The target was the chromosome segregation protein SMC from Cyanophyceae.

Target sequence: MEDINNYISAIQQEIVAEEKTVKVARLIILLIKIEKELAAVKETLAKLQNHQQKYNQDSQLSAQIEQKIATVNRLSAKISKARLNLNYYFI

Starting minibinder sequence: MKEIIKIFESLEKEGIISKRQKRLGLKLFRKIAKRSSPDLVEALFLIVKKLARQAKSKRNMALKRRIGRIIIKILINTTVKFLGPEEVNN

A model of the two together, with the target as the first chain:
């Protein structure tokens, strides 16, 4: 009786540990996807910045674009750092 | 690529994944390695390595094979997410 319960409990503990590893793995992959999307936004903002500077249209708009680029850079750095810290879970 | 091949070969040798699963997993990993960022390739390598280690440490073959299926599922889902669903079957 107790041997069967111990066997079941050990299997349950192994399933819980497996689920944690899968959740961390999925989070890392999601963060990489978000980093890719932020890079695409940054590329679009860079194109808008170049257009604004080339045609000298609006200094206020140019400042706003610069602020958005800075924000994207900060977010990308935080996400990359978080992702790399999660990688240590797998070392 | 040599390290990931050794990991999949070891998983097949121990019965954790089938020959078909090994072929699919390696095919998908190669596609991701050729067409995706180095960051994604490194993350997937570490994830597969950790899960393979966990699978080998289990005493129960059913638990080992469950983790083997999870490894393949992660590669399939990642391929769909980054390369598109058509690449899984090619």
């Amino acid at each position: 009786m107790e041997d069967i319960n111990n066997y079941i409990s050990a299997i349950q503990q192994e399933i819980v540990a497996e689920e944690k590893t899968v959740k961390v793995a999925r989070l890392i992959i999601l963060l990489i996807k978000i980093e890719k999307e932020l890079a695409a936004v940054k590329e679009t903002l860079a194109k808008l910045q170049n257009h604004q500077q080339k045609y000298n249209q609006d200094s206020q708009l140019s400042a706003q674009i610069e602020q958005k680029i800075a924000t994207v850079n900060r977010l990308s750095a935080k996400i990359s750092k978080a992702r790399l810290n999660l990688n240590y879970y797998f070392i | 690529m040599k390290e990931i091949i050794k990991i999949f070969e070891s998983l097949e040798k121990e019965g954790i994944i089938s020959k078909r699963q090994k072929r699919l997993g390696l095919k998908l990993f190669r596609k991701i390695a050729k067409r995706s960022s180095p960051d994604l390739v490194e993350a997937l390598f570490l994830i597969v390595k950790k899960l393979a280690r966990q699978a080998k440490s289990k005493r129960n073959m059913a638990l080992k094979r469950r983790i083997g299926r999870i490894i393949i599922k992660i590669l399939i889902n990642t391929t769909v997410k980054f390369l598109g669903p058509e690449e899984v079957n090619n």

All structures and changes in binding described here were computed predictions, not measurements.

The thing to know about lysine in place of the binder's Arg53 is that it left predicted binding about the same. The arginine, on helix 3, only grazed the target's Phe90 and Ile91, and the lysine made no lasting contact. Exchanging one positive side chain for another at the edge of the interface probably changed little. The starting design remained the parent, the running best on which each variant was built.

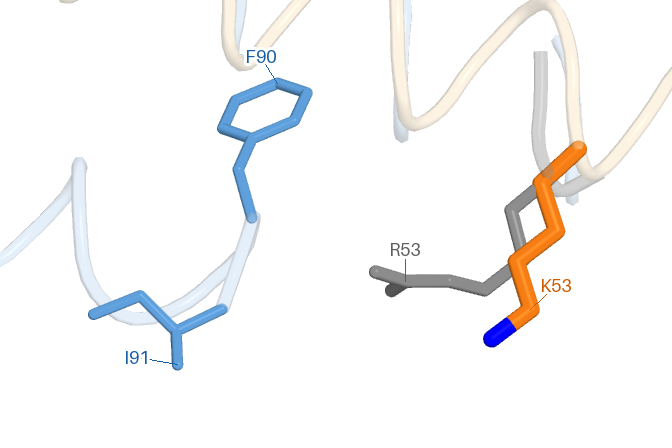
Lysine in place of Arg53 near target Phe90 and Ile91, with the old side chain gray, the new one orange and target residues blue. Dashes in these pictures mark polar contacts in a single prediction; the text follows the consensus of the predictions, so the two can differ.

Tyrosine in place of Ile47 was expected to weaken binding greatly. In the parent, this helix 3 isoleucine rested against a nonpolar patch formed by the target's Ala25, Ile29 and Phe90. The variant could not be placed reliably on the target, so the cause is an inference: a bulky ring with a polar tip may not fit where a compact hydrocarbon did. Ile47 stayed.

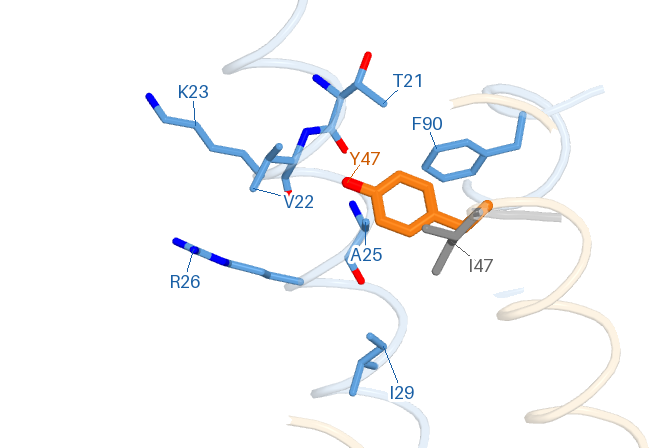
Tyrosine in place of Ile47, overlaid on the parent's pose, with target residues including Ala25, Ile29 and Phe90.

With glutamine in place of Lys50 and phenylalanine in place of Ile74, the modelled interface became weaker. Lys50, on helix 3, had lain against target Phe90 and hydrogen-bonded to the backbone of target Tyr89. Ile74, on helix 4, had only brushed target Ala25 and Ile29. The variant's position was uncertain, and either the loss of lysine's reach or the added ring could have been responsible. Neither replacement was kept.

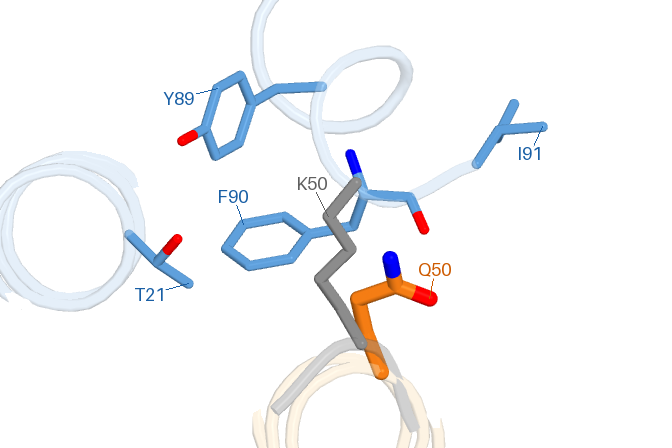
Glutamine in place of Lys50, with target Thr21, Tyr89, Phe90 and Ile91.

When methionine was put in place of Lys50 and valine in place of Ile74, binding was predicted to be far poorer, and the parent stood. Methionine resembles lysine's long nonpolar stem but cannot donate its hydrogen bond to target Tyr89, while valine shortens a side chain that hardly reached the target. No dependable structure emerged to show which change mattered more.

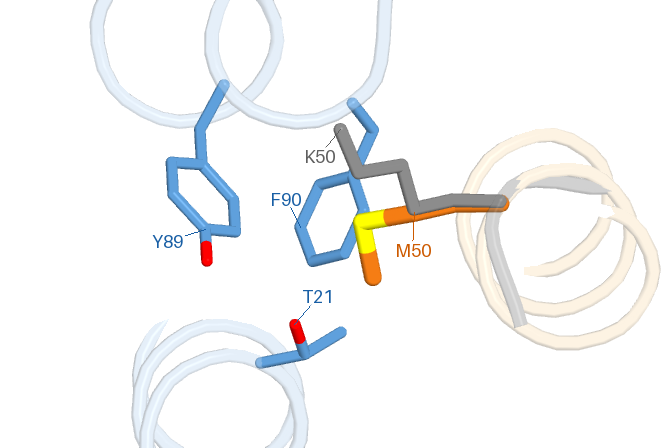
Methionine in place of Lys50, overlaid on the parent's pose, with target Thr21, Tyr89 and Phe90.

The thing to know about serine in place of Leu51, together with leucine in place of Arg53, is that the pair weakened the predicted interaction. Leu51 had sat against target Thr21 from helix 3, and a small polar serine would probably cover that residue less well. The variant had no trustworthy placement, however, and a cost from removing the charge at position 53 could not be excluded. Both were dropped.

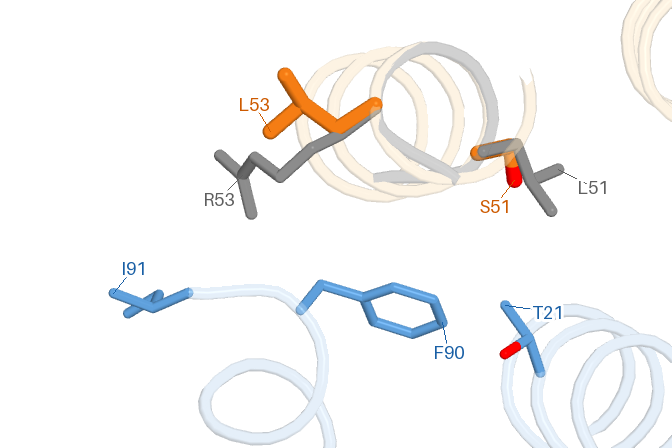
Serine in place of Leu51 and leucine in place of Arg53, overlaid on the parent's pose, with target Thr21, Phe90 and Ile91.

Lysine in place of the binder's Glu14, threonine in place of Asn60 and lysine in place of Ile70 were together expected to weaken binding. Binder Glu14, on helix 1, had no regular partner on the target. Asn60, in the loop between helices 3 and 4, had hydrogen-bonded to target Tyr7, and Ile70 had leaned on target Glu18 and Val22. A charge beside that valine may have been unwelcome, but with combined replacements and an unresolved pose, the cause stayed open. The parent was retained.

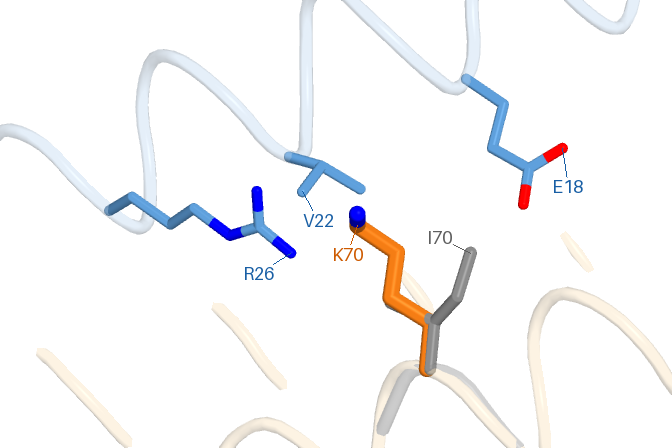
Lysine in place of Ile70, overlaid on the parent's pose, with target Glu18, Val22 and Arg26.

With glutamate in place of Asp39 and tyrosine in place of Phe82, the computed interface became weaker, so neither was adopted. Asp39 had formed a salt bridge with target Arg83 while lying near the like-charged target Glu35. Phe82 had nestled against target Ile32, Lys33 and Lys36. A longer acid might have upset that balance of charges, or the new hydroxyl might have disturbed the ring's fit, but the modelled complex was too uncertain to tell.

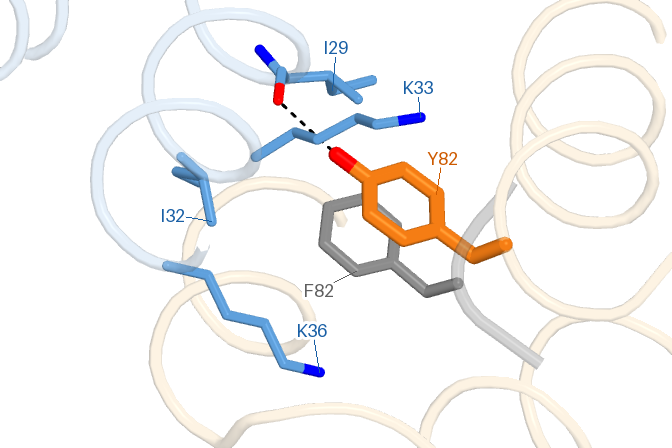
Tyrosine in place of Phe82, with target Ile29, Ile32, Lys33 and Lys36.

When tryptophan was put in place of Ile74, predicted binding was poorer, and the isoleucine stayed. Its light contact with target Ala25 and Ile29 might have suggested a gap to fill, yet the variant found no convincing pose. A large rigid ring probably needed more room than was available. Phenylalanine here had also been part of a weaker variant, but so had the smaller valine, each alongside a change at Lys50.

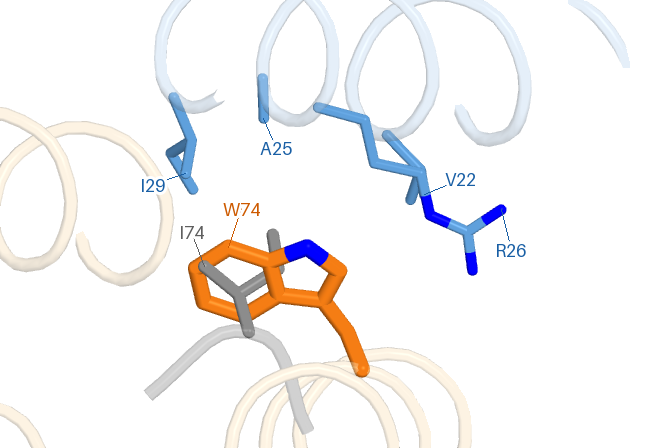
Tryptophan in place of Ile74, with target Val22, Ala25, Arg26 and Ile29.

The thing to know about leucine in place of Lys50 is that it weakened the modelled interaction on its own. Leucine could offer nonpolar surface to target Phe90, but it has neither lysine's length nor an amino group for the backbone of target Tyr89. Although its actual contacts could not be established, all three variants lacking Lys50 had fared worse, suggesting that this site favored a long stem with a charged tip. The lysine was kept.

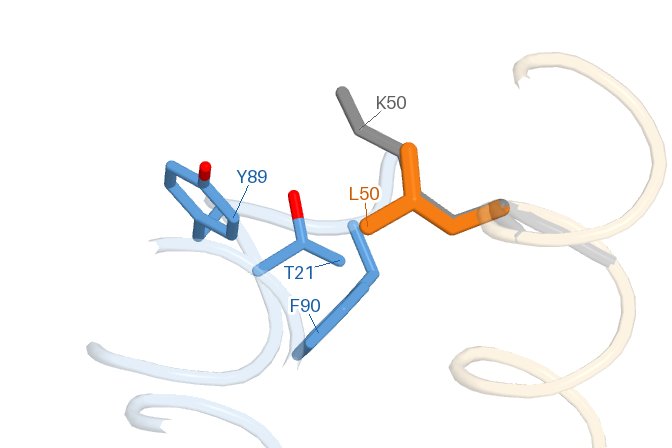
Leucine in place of Lys50, overlaid on the parent's pose, with target Thr21, Tyr89 and Phe90.

Lysine in place of Ile67 and glutamate in place of Asn77 were expected to improve binding greatly. Lys67 lay against target Glu18, as the isoleucine had, and added a salt bridge to it. Glu77 paired with target Arg26, whereas the asparagine had made no consistent contact. In the binder's loop, Arg59 gained a salt bridge to target Glu14 as Lys58 lost its packing there. Better matching of charges plausibly explained the gain, though neither helix 4 replacement could be credited alone. This variant became the parent.

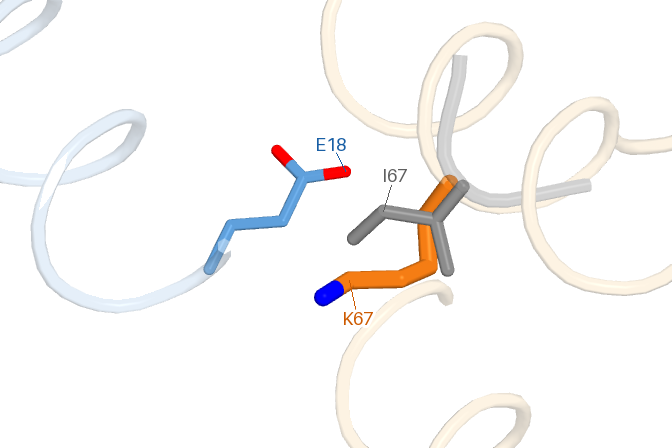
Lysine in place of Ile67, beside target Glu18.

With alanine in place of Lys58, the predicted interface became stronger. Both side chains only skimmed target Glu14, so their own contacts did not explain the result. The neighboring binder residue Arg59, however, now settled against target Ala10 and made a backbone hydrogen bond with target Glu14. Trimming a long, flexible side chain may have let the loop sit more closely. Ala58 was carried forward.

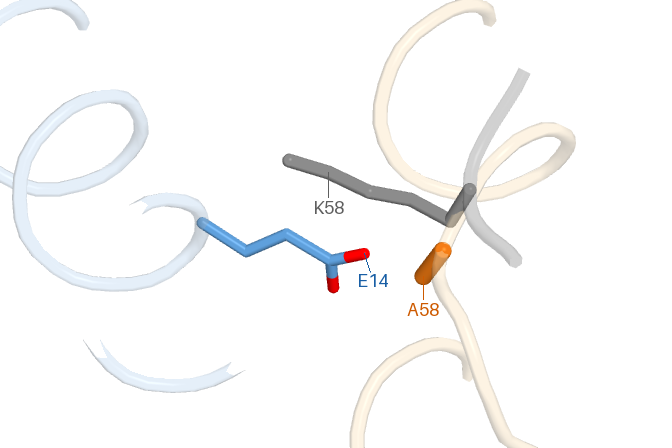
Alanine in place of Lys58, beside target Glu14.

When glutamate was put in place of Leu46 and tyrosine in place of Lys73, binding was predicted to be far poorer. Leu46 had lightly touched target Phe90, and the glutamate held no contact. Tyr73 exchanged lysine's like-charge approach to target Arg26 for a hydrogen bond and met target Ile8, Ile11 and Ile15, but the whole binder had shifted. Despite other new contacts, it lost the links from Asp39 to target Arg83, Gln54 to target Thr21 and Arg59 to target Ala10. The local gains apparently did not repay the rearrangement, and the parent stood.

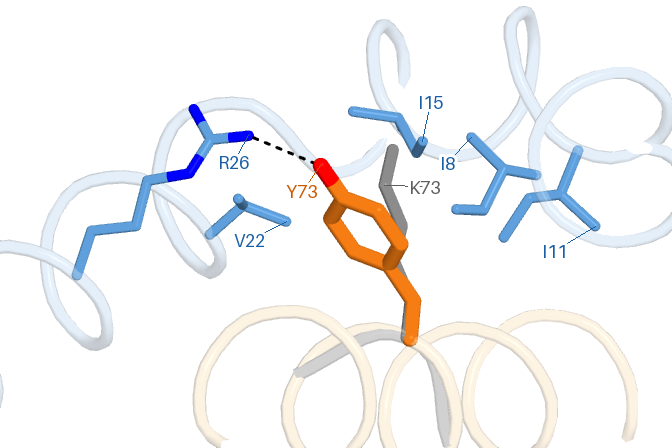
Tyrosine in place of Lys73, with the parent overlaid on the variant's pose, near target Ile8, Ile11, Ile15, Val22 and Arg26.

The thing to know about threonine in place of Asn60, isoleucine in place of Lys67 and serine in place of Ile70 is that together they strengthened the predicted interaction. Thr60 rested on target Ile11, giving up asparagine's hydrogen bond to target Tyr7. The restored Ile67 kept the packing against target Glu18 without the salt bridge. Ser70 hydrogen-bonded to that same glutamate, replacing isoleucine's packing on target Glu18 and Val22, so its hydroxyl may have taken over as a polar partner for the acid. Thr60 had earlier appeared in a weaker variant, a reminder that a combined result does not grade each member. All three entered the new parent.

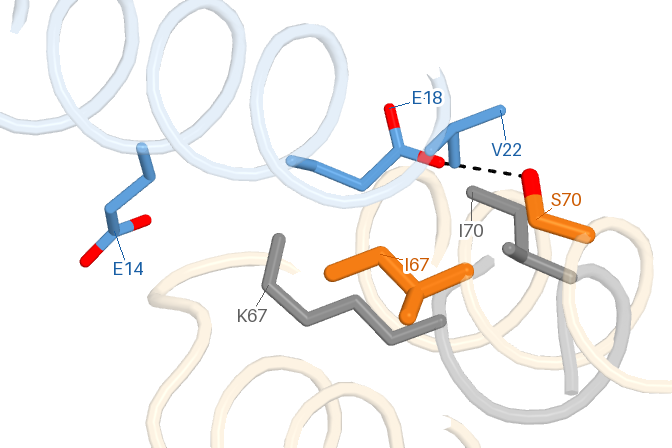
Serine in place of Ile70 and isoleucine in place of Lys67, with target Glu14, Glu18 and Val22.

Arginine in place of Leu46, threonine in place of Ile67 and glutamate in place of Lys81 were expected to leave binding much as it was. Position 46 stayed peripheral, and Thr67 still lay against target Glu18. Glu81 preserved the packing and backbone hydrogen bond with target Lys33 and added a salt bridge to it, but lost the packing on target Ile29 and came near the like-charged target Glu37. These effects may have cancelled. The parent was unchanged.

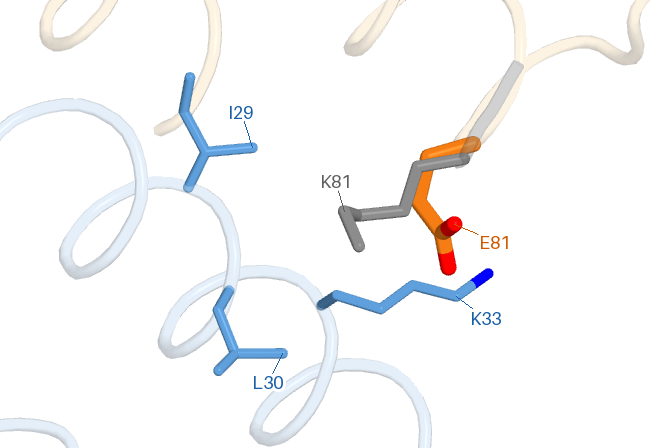
Glutamate in place of Lys81, with target Ile29, Leu30 and Lys33.

With glycine in place of Asp39 and methionine in place of Leu46, the modelled interface became neither clearly stronger nor weaker. Glycine gave up the salt bridge to target Arg83 and only grazed target Ile32. Met46 brushed target Asn87 and Phe90, hardly more engaged than the leucine. The bridge therefore seemed dispensable, at least in this pairing. Neither replacement was taken up.

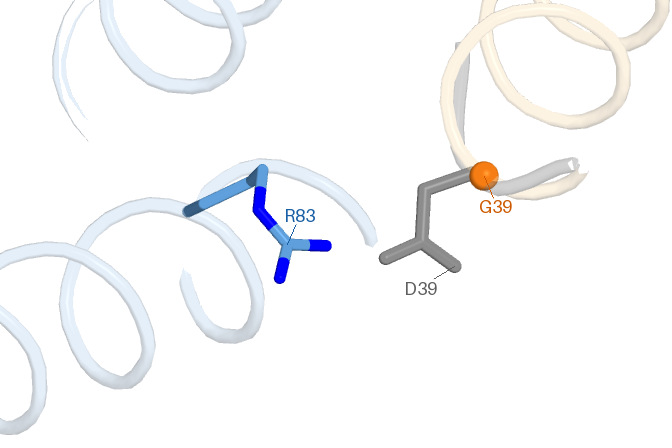
Glycine in place of Asp39, near target Arg83.

When serine was put in place of Ala43, predicted binding was comparable. The helix 3 alanine had made glancing contact with target Ile28 and Ile32, and serine did likewise while just reaching target Asn87. Its hydroxyl gained no hydrogen bond to the target, which may be why little changed. Ala43 stayed.

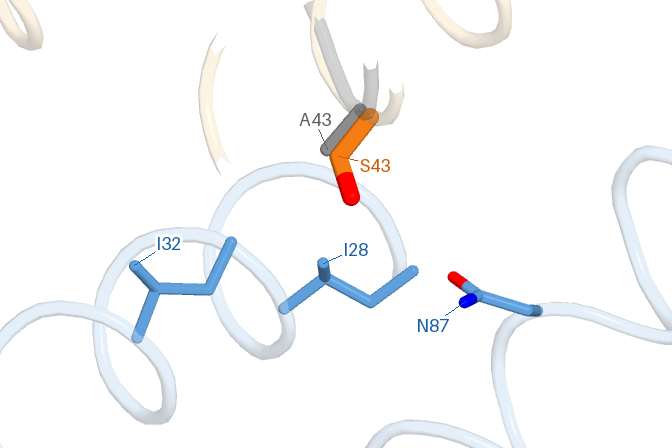
Serine in place of Ala43, with target Ile28, Ile32 and Asn87.

The best design overall carried alanine in place of Lys58, threonine in place of Asn60, serine in place of Ile70 and glutamate in place of Asn77, with position 67 back at isoleucine. Its interface was confidently modelled, and its predicted binding was far better than that of the starting design.

Final sequence: MKEIIKIFESLEKEGIISKRQKRLGLKLFRKIAKRSSPDLVEALFLIVKKLARQAKSARTMALKRRIGRSIIKILIETTVKFLGPEEVNN

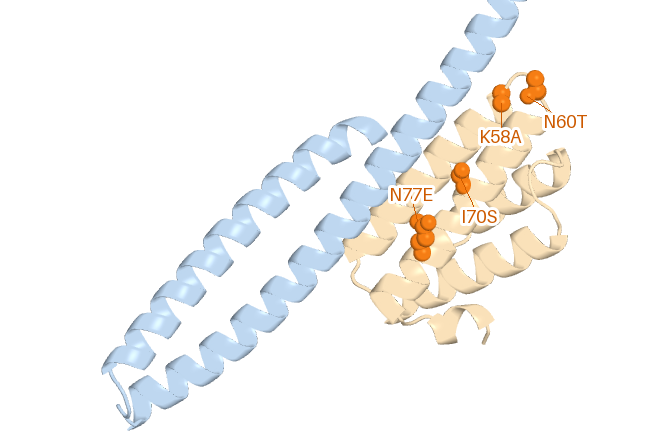
The whole final complex, with the target pale blue, the binder pale orange and side chains that differ from the start as orange spheres.

The predictions favored a binder that met this helical target with well-fitted nonpolar side chains on helices 3 and 4. These were Ile47 against target Ala25, Ile29 and Phe90, Leu40 and Phe82 against target Ile32, Leu44 and the stem of Lys81 against target Ile29, and Ile74 against target Val22. Leu51 covered target Thr21 while Gln54 hydrogen-bonded to it, and position 50 did best as lysine beside target Tyr89 and Phe90.

The target's charged residues appeared to favor complementary partners: an acid at binder position 77 for target Arg26, Arg66 and the small hydrogen-bond donor Ser70 for target Glu18, and Arg59 for target Glu14, helped by alanine at position 58. Of the retained replacements, only that alanine was tested alone.

The predictions argued against tyrosine at position 47, tryptophan at position 74, removal of Lys50, and combinations that gained local contacts while displacing the binder. The replacements that merely altered glancing contacts, lysine at position 53 and serine at position 43, brought no predicted benefit.